User: One arginine in a helix of the target seems to draw in several binder residues at once, so I want to build the discussion around it. The target is Protein VAC14 homolog from Mesangiospermae, possibly just one domain of it, and the binder is a nanobody. Both chains are numbered sequentially from their first residue.
Target: MADALSVIPAAVLRNLSDKLYEKRKNAALEVEGIVKQLAAAGDHDKITAVIKLLTTEFTYSPQSNHRKGGLIGLAAATVGLTTEAAQHLEVSFCI
Starting binder: QVQLVESGGGLVQPGRSLRLSCAASGYTVSGYSNAWYRQAPGKQRELVASIYPRGTTAYADSVKGRFTISRDNGKNTVYLQMNSLKPEDTAVYYCNVDDDDYWGQGTQVTVSS

Structure prediction before any mutation:
């Protein structure tokens, strides 16, 4: 739980639940980049901690903007993970 | 009607501590994310600390290890414990609830010799 807070800045988490879509979107893009870096580094424990934070405090929040932020944040995390995997597949098929 | 009233600011010497309080009415603090922001003269307002409904806390890098956000659900109050205060912490401190426009009037913290 506390490990996710070592990689996601507090301001990014605050913006992820903002009432303005533009701020939630920009925060989710930051999450995508962070997860991509963690995936490239093989830091599975921190990726798991990020997903757990997004699910518990955002996606399952009683507040609507937190739920919206959690869903877009989890989608962004998935893109960060699959972008790293897709790069491996593309390199394998180029030859 | 949501109201947030900050208190506990003052003039203190470097290295000392203060505890800020944000008395909330019109909502239940445990159901929302609550935050402390600060604004120094000539600077933009910045996030200091936040607390989420399930108790997760997050801090700006400049205050990690020195400041602690907490809440007392029985008093419907959010706190900021500020230890090891530095002159750079001098600002008006505001509490805020969730992503709404609800802000307190602020409480001045001045850290000076």
């Amino acid at each position: 739980m506390a490990d996710a807070l070592s990689v996601i800045p507090a301001a990014v988490l605050r913006n992820l639940s903002d009432k303005l879509y533009e701020k939630r979107k920009n925060a989710a893009l930051e999450v995508e980049g962070i997860v991509k870096q963690l995936a490239a580094a093989g830091d599975h424990d921190k990726i798991t901690a990020v997903i757990k934070l997004l699910t518990t405090e955002f996606t399952y929040s009683p507040q609507s903007n937190h739920r919206k932020g959690g869903l877009i944040g989890l989608a962004a995390a998935t893109v960060g993970l699959t972008t790293e995997a897709a790069q491996h597949l593309e390199v394998s098929f180029c030859i | 009607q949501v109201q947030l009233v900050e208190s506990g600011g003052g003039l203190v010497q470097p290295g000392r501590s203060l505890r800020l309080s944000c008395a909330a009415s019109g909502y239940t603090v445990s159901g929302y994310s609550n935050a402390w922001y600060r604004q120094a003269p000539g600077k933009q307002r910045e996030l200091v600390a936040s607390i989420y409904p399930r108790g997760t806390t997050a801090y700006a890098d400049s205050v990690k290890g020195r400041f602690t956000i907490s809440r007392d659900n029985g008093k419907n109050t959010v706190y900021l414990q500020m230890n090891s205060l530095k002159p750079e912490d001098t600002a008006v401190y505001y509490c805020n609830v969730d992503d709404d426009d609800y802000w307190g009037q602020g409480t001045q913290v001045t850290v000076s010799s």
What surrounds that arginine at the start?

Expert: It is R14 of the target. In the starting model, the binder's S33, Y37 and N96 hydrogen-bond to it, and L47 packs against it. Nearby, binder Y52 lies against target E57, F58 and H66, while the backbones of binder R54, G55 and T56 hydrogen-bond to E57. At the edge, binder D101 forms a salt bridge with target K19. Every verdict on binding here comes from a predicted interface, and the structures are computed too; nothing is measured.

User: Start with G31S in CDR1. The backbone of G31 hydrogen-bonds to target Q63. Is this binder improved by the edit?

Expert: It appears not; predicted binding worsens, and the baseline stays as it is. The variant's model is too uncertain to say what S31 touches, so the contacts don't explain the drop. Perhaps even a small side chain is unwelcome where glycine has none.

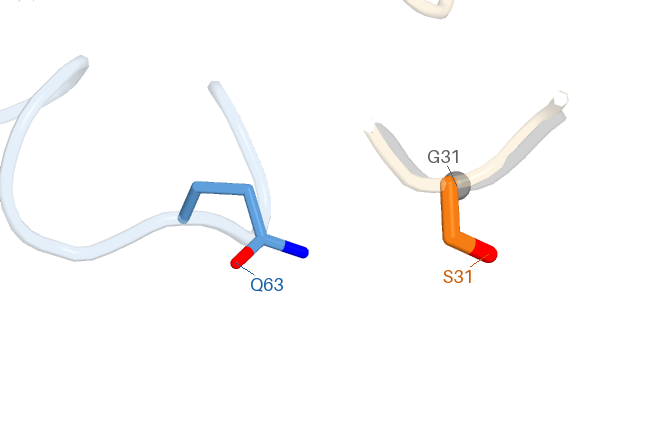
Close-up of G31S near target Q63, with the old side chain in gray, the new one in orange and the target in blue. Each close-up shows one of several predicted models, with close polar atoms joined by dashes; the description keeps to bonds found in a majority of the models.

User: Next door in CDR1, Y32 packs against target Q63. Is it true that Y32L would leave binding to the target unaffected?

Expert: Yes, it is predicted to be essentially unaffected, so the edit isn't carried forward. L32 still packs against Q63. Around it, G31 loses its backbone bond to Q63 and Y52 leaves H66, but Y52 gains a hydrogen bond to the backbone of R14 and A35 now packs on R14. The likely reading is that this spot doesn't need an aromatic ring.

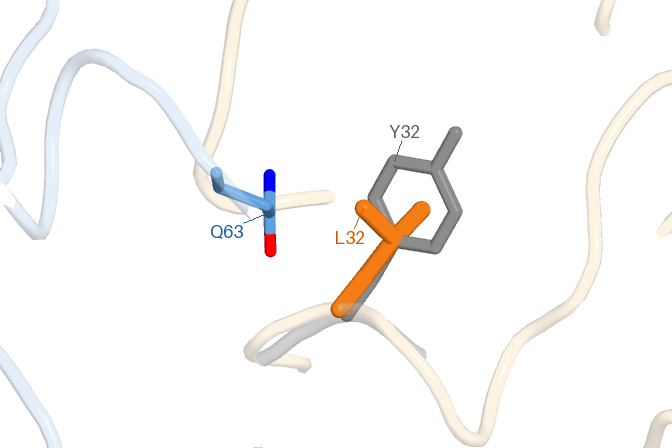
Close-up of Y32L beside target Q63.

User: Now CDR2, where Y52 packs against target E57, F58 and H66. After Y52A, is the binding to the target going down?

Expert: Yes, it is predicted to go down, and by a lot. The baseline stands. No reliable placement emerges for A52, so its new contacts can't be read. A plausible reason is size: alanine is too small to cover the surface that the tyrosine ring covers.

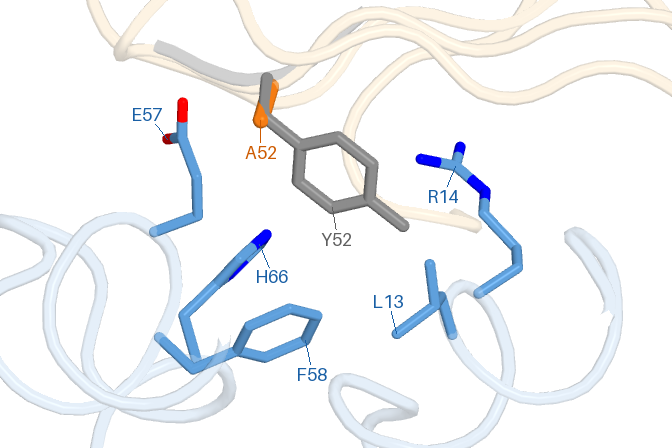
Close-up of Y52A, with the variant laid onto the earlier design's pose and target L13, R14, E57, F58 and H66 drawn.

User: In CDR3, D98 comes only marginally near target R14, Q63 and H66. For the D98N variant, what is the direction of any change in binding to the target?

Expert: Upward: binding is predicted to improve, and D98N joins the baseline. The contacts offer little explanation. N98 still only skirts R14, Q63 and H66, now with S17 and D18 also close, and Y52 even loses its packing on H66. One possibility is that a neutral side chain eases the crowding of negative charge in a loop with four aspartates in a row.

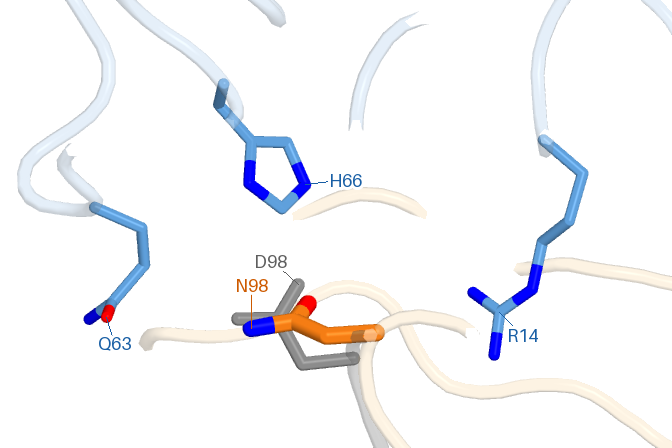
Close-up of D98N near target R14, Q63 and H66.

User: Back to Y32, still packed against target Q63. What is the predicted outcome of Y32D on complex formation with the target?

Expert: It is predicted to leave complex formation unaffected, so the baseline keeps Y32. D32 also packs against Q63. The G31 backbone bond to Q63 disappears, while N98 gains a hydrogen bond to the backbone of S17. Since leucine is tolerated here as well, the position seems indifferent to side-chain type.

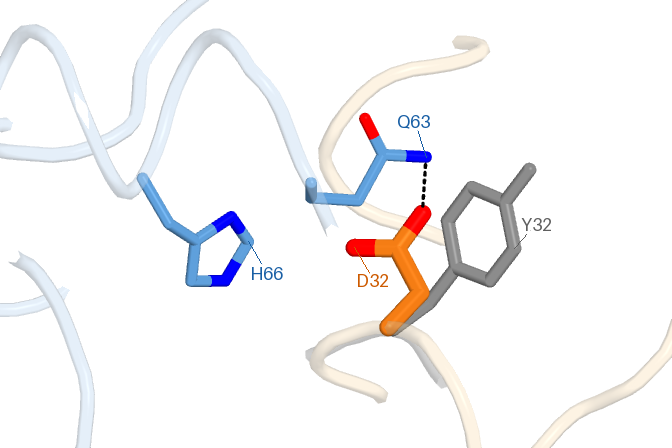
Close-up of Y32D near target Q63 and H66.

User: In the current baseline, Y52 packs against target L13, E57 and F58 and hydrogen-bonds to the backbone of L13 and R14. Is this binder improved by Y52R?

Expert: It appears not; predicted binding worsens greatly, and Y52 stays. Again the model gives no trustworthy position for the new residue. Arginine is long and positively charged, but it has no aromatic ring, and that is probably what this patch misses, even with the acidic E57 close by.

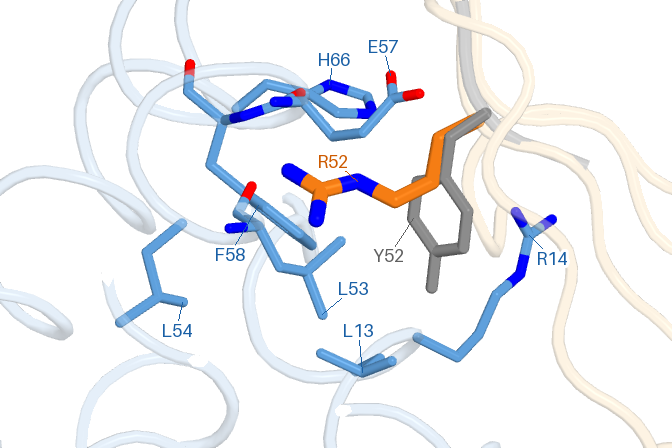
Close-up of Y52R, with the variant laid onto the earlier design's pose and target L13, R14, L53, L54, E57, F58 and H66 drawn.

User: Beside it in CDR2, P53 makes only slight contact with target E57. Is it true that P53F would leave binding to the target unaffected?

Expert: No, binding is predicted to rise, and F53 enters the baseline. F53 packs against E57, Y60, S61 and P62, and its backbone hydrogen-bonds to E57. Y52 regains H66, and R54 packs on T56. Some contacts are given up, including the S33 hydrogen bond to R14. The likely gain is that a large aromatic side chain covers target surface that proline leaves open.

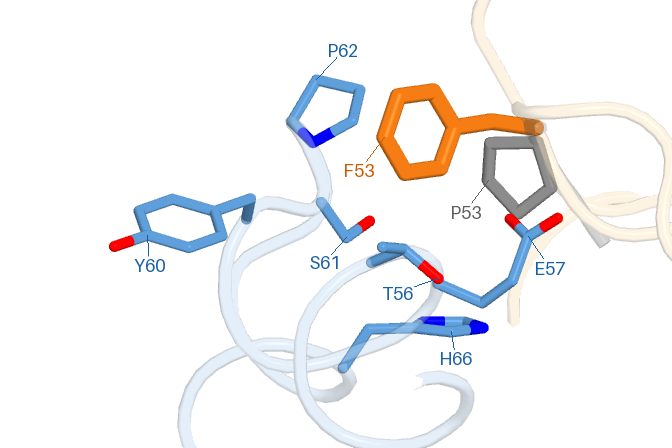
Close-up of P53F with target T56, E57, Y60, S61, P62 and H66.

User: In CDR3, D99 forms a salt bridge with target R14. After D99T, is the binding to the target going down?

Expert: Yes, it is predicted to go down, so D99 stays in the baseline. T99 has no steady contact with the target. S33 and N96 both pick up hydrogen bonds to R14, but S33 loses its backbone bond to Q63 and Y52 loses H66. The probable cost is the lost charge pairing with R14, which the new hydrogen bonds don't seem to repay.

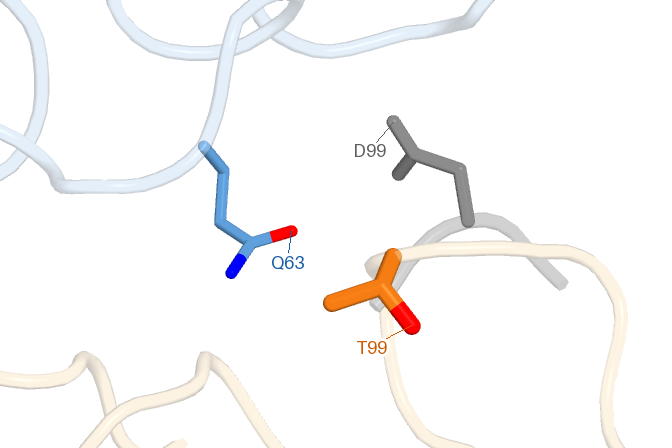
Close-up of D99T, with the old binder laid onto the new pose and target Q63 drawn.

User: Consider a double variant, Y32S + N96E. In the baseline Y32 packs against target Q63, and N96 in CDR3 has no steady contact. What is the direction of any change in binding to the target?

Expert: Upward: binding is predicted to improve, and both edits join the baseline. S32 touches nothing steadily, while E96 forms a salt bridge with R14. S33 hydrogen-bonds to R14, A35 packs on it, and L47 reaches A11; Y37 lets go of R14. Opposite charges meeting at R14 are the likeliest source of the gain, but the edits arrive together, so the credit isn't settled.

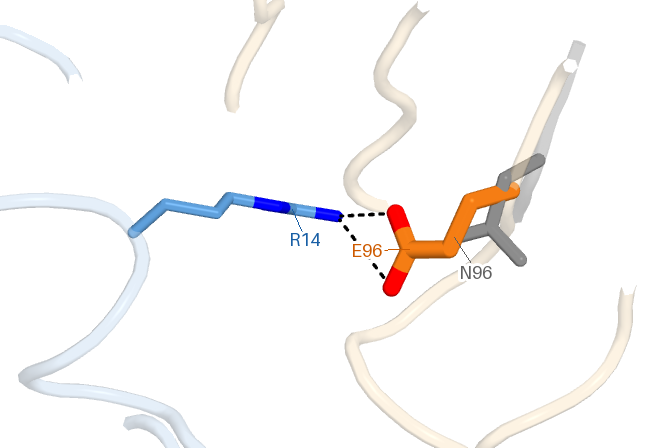
Close-up of N96E beside target R14.

User: With that baseline, D99 has a salt bridge with target R14, a hydrogen bond to S17, and packing on R14, S17 and D18, though its charge sits close to D18's like charge. What is the predicted outcome of D99T on complex formation now?

Expert: It is predicted to leave complex formation unaffected, and the baseline keeps D99. T99 retains the packing and the bond to S17, losing only the salt bridge. The same edit costs binding before E96 is present. A fair inference is that E96 now supplies R14 with a negative partner, while threonine also removes the repulsion from D18.

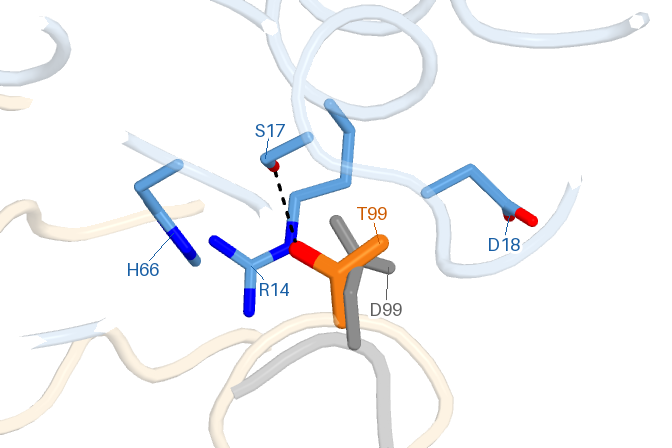
Close-up of D99T with target R14, S17, D18 and H66.

User: Another pair: G31S + E96W. G31 is now only marginally near target P62 and Q63, and E96 holds its salt bridge with R14. Is this binder improved by the two edits?

Expert: It appears not; predicted binding worsens greatly, and neither edit is kept. S31 sits much as glycine does. W96 packs on R14 but cannot pair with its charge. S33 loses its contacts with R14 and H66, although Y37 and N98 gain some. The lost salt bridge is a likely contributor, but the pair doesn't separate it from G31S, which is unfavorable alone in the earlier baseline.

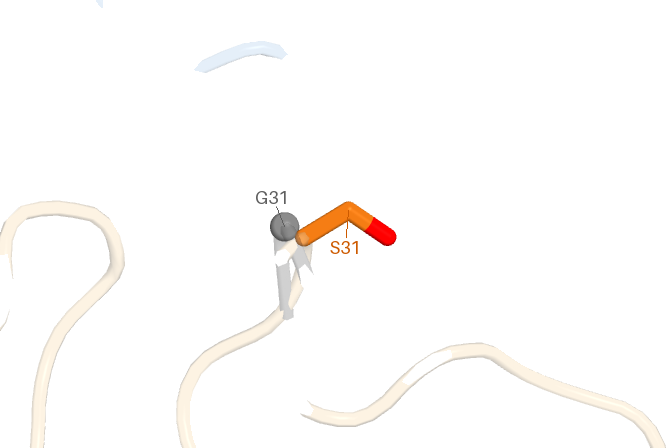
Close-up of G31S, where no target residue is close enough to be drawn.

User: In CDR1, S33 hydrogen-bonds to target R14 and H66 and packs on H66. Is it true that S33H would leave binding to the target unaffected?

Expert: No, binding is predicted to drop sharply, so S33 stays. H33 packs on F58 and H66 and hydrogen-bonds to the backbone of E57. D101 gains a salt bridge with R14, yet A35 and L47 lose their packing there, and Y52 loses its bond to the R14 backbone. Histidine is probably too bulky for this spot and disturbs its neighbours.

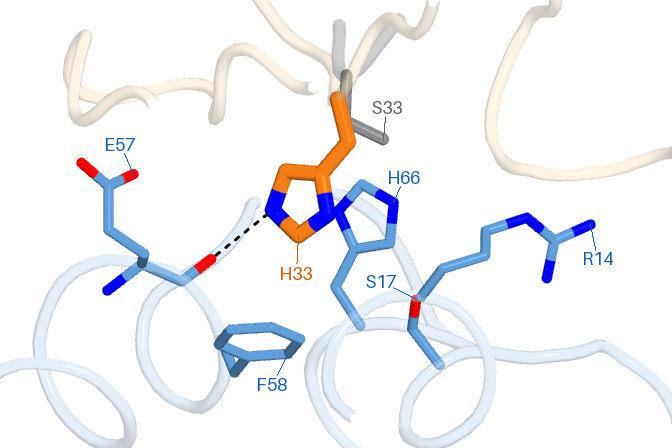
Close-up of S33H with target R14, S17, E57, F58 and H66.

User: At the far side of CDR2, Y59 comes only marginally near target A10. After Y59F, is the binding to the target going down?

Expert: No, it is predicted to stay level, and the baseline is unchanged. F59 is just as marginal to A10. The two side chains differ only by a hydroxyl, which seems to do nothing important for the target.

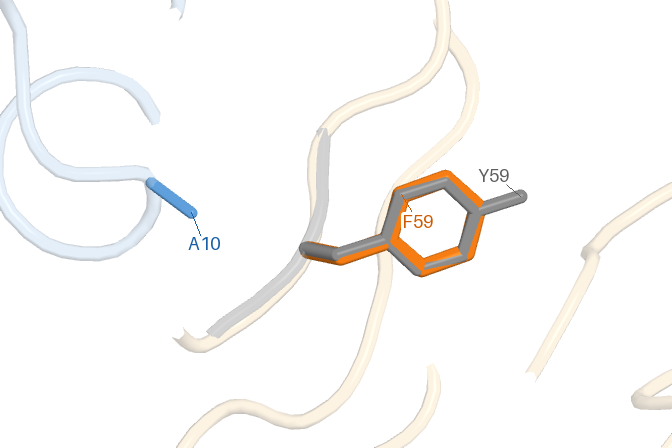
Close-up of Y59F near target A10.

User: Take F53D + G55H in CDR2. F53 packs against target E57, Y60, S61 and P62, and the backbones of both residues hydrogen-bond to E57. What is the direction of any change in binding to the target?

Expert: Downward: binding is predicted to deteriorate severely, and the baseline keeps F53 and G55. Neither new residue can be placed with confidence. Aspartate gives up the aromatic surface and puts a negative charge near the acidic E57, a plausible cause, but G55H may share the blame.

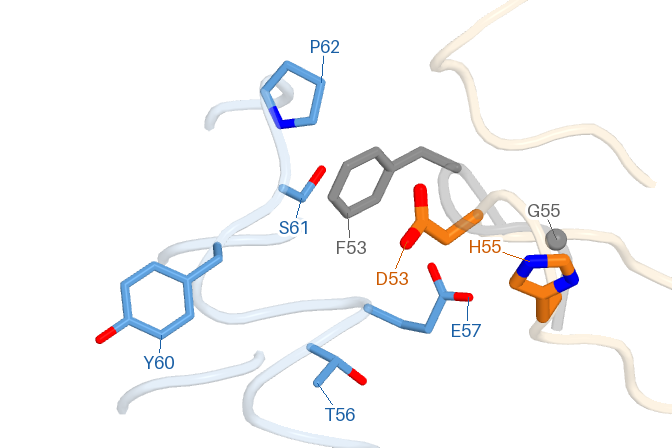
Close-up of F53D and G55H, with the variant laid onto the earlier design's pose and target T56, E57, Y60, S61 and P62 drawn.

User: S33 again, with its hydrogen bonds to target R14 and H66. What is the predicted outcome of S33Y on complex formation with the target?

Expert: Complex formation is predicted to be disfavoured, so serine remains. Y33 packs on R14 and H66, its backbone bonds to Q63, and Y37 gains a hydrogen bond to R14. In exchange, A35 leaves R14, L47 leaves A11, and Y52 loses the R14 backbone. As with histidine, size is the likely problem.

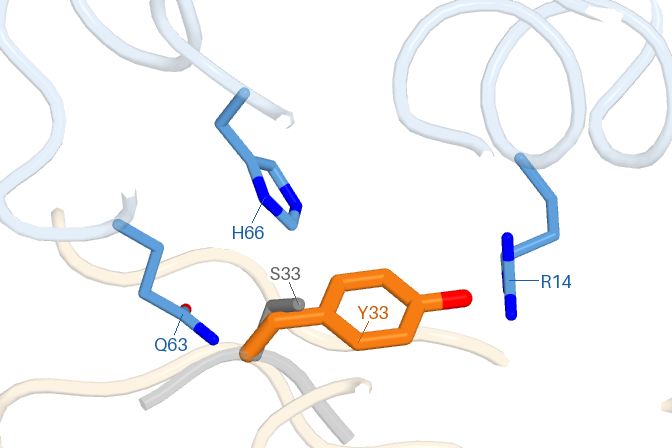
Close-up of S33Y with target R14, Q63 and H66.

User: And G55S + D99N? The backbone of G55 hydrogen-bonds to target E57; D99 has its salt bridge with R14, its bond to S17 and its uneasy closeness to D18. Is this binder improved?

Expert: It appears not; predicted binding hardly changes, and the baseline stands. S55 keeps the backbone bond to E57. N99 keeps the bond to S17, packs on R14 and S17, and hydrogen-bonds to the backbone of R14. These polar contacts probably offset the missing salt bridge.

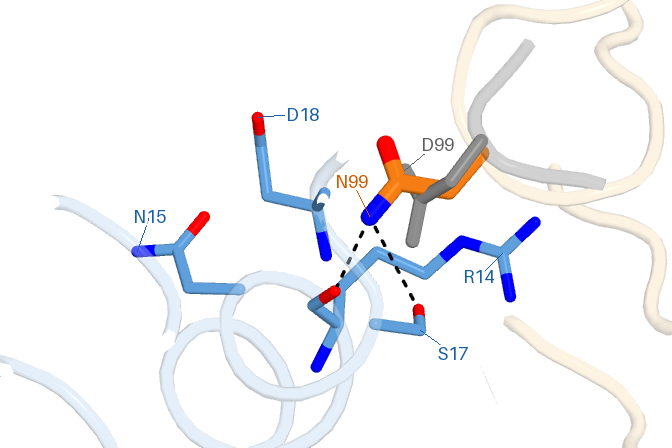
Close-up of D99N with target R14, N15, S17 and D18.

User: Which design stands as the overall best, and what does this target want from a binder?

Expert: The best is the baseline carrying Y32S, P53F, N96E and D98N, predicted to bind far better than the start.
Final binder: QVQLVESGGGLVQPGRSLRLSCAASGYTVSGSSNAWYRQAPGKQRELVASIYFRGTTAYADSVKGRFTISRDNGKNTVYLQMNSLKPEDTAVYYCEVNDDDYWGQGTQVTVSS

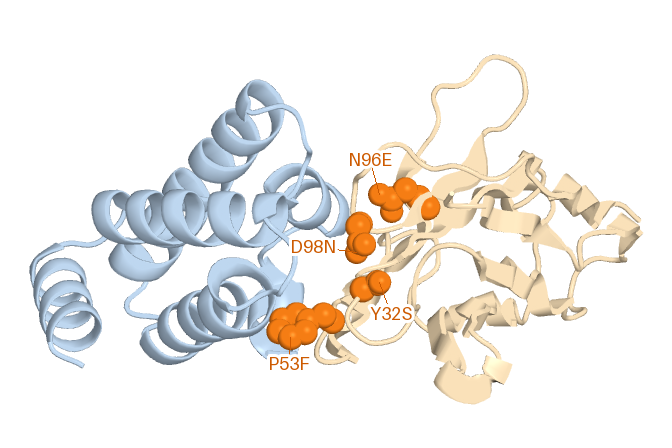
The whole final complex, target pale blue and binder pale orange, with the side chains that differ from the start as orange spheres.

Expert: The predictions favor three anchors. Near target E57, F58 and H66, keep tyrosine at 52; neither alanine nor arginine replaces it. Next to it, a large aromatic at 53 suits the surface formed by E57, Y60, S61 and P62, and the backbones of residues 53 to 56 all hydrogen-bond to E57. Aspartate at 53 looks risky, though it is seen only alongside G55H.

Around R14, the predictions favor negative charge from CDR3. Glutamate at 96 is the promising choice, with the caution that it arrives together with Y32S. Once it is there, position 99 accepts aspartate or threonine, and apparently asparagine; without it, D99 matters more. Keep serine at 33, because bulky rings there disturb the neighbours that reach R14. Asparagine is favored over aspartate at 98, for reasons the contacts leave unclear.

Elsewhere, glycine looks safer than serine at 31, while 32 and 59 are forgiving and better suited to tuning other properties than to seeking affinity. Whether any of these designs really binds remains unknown.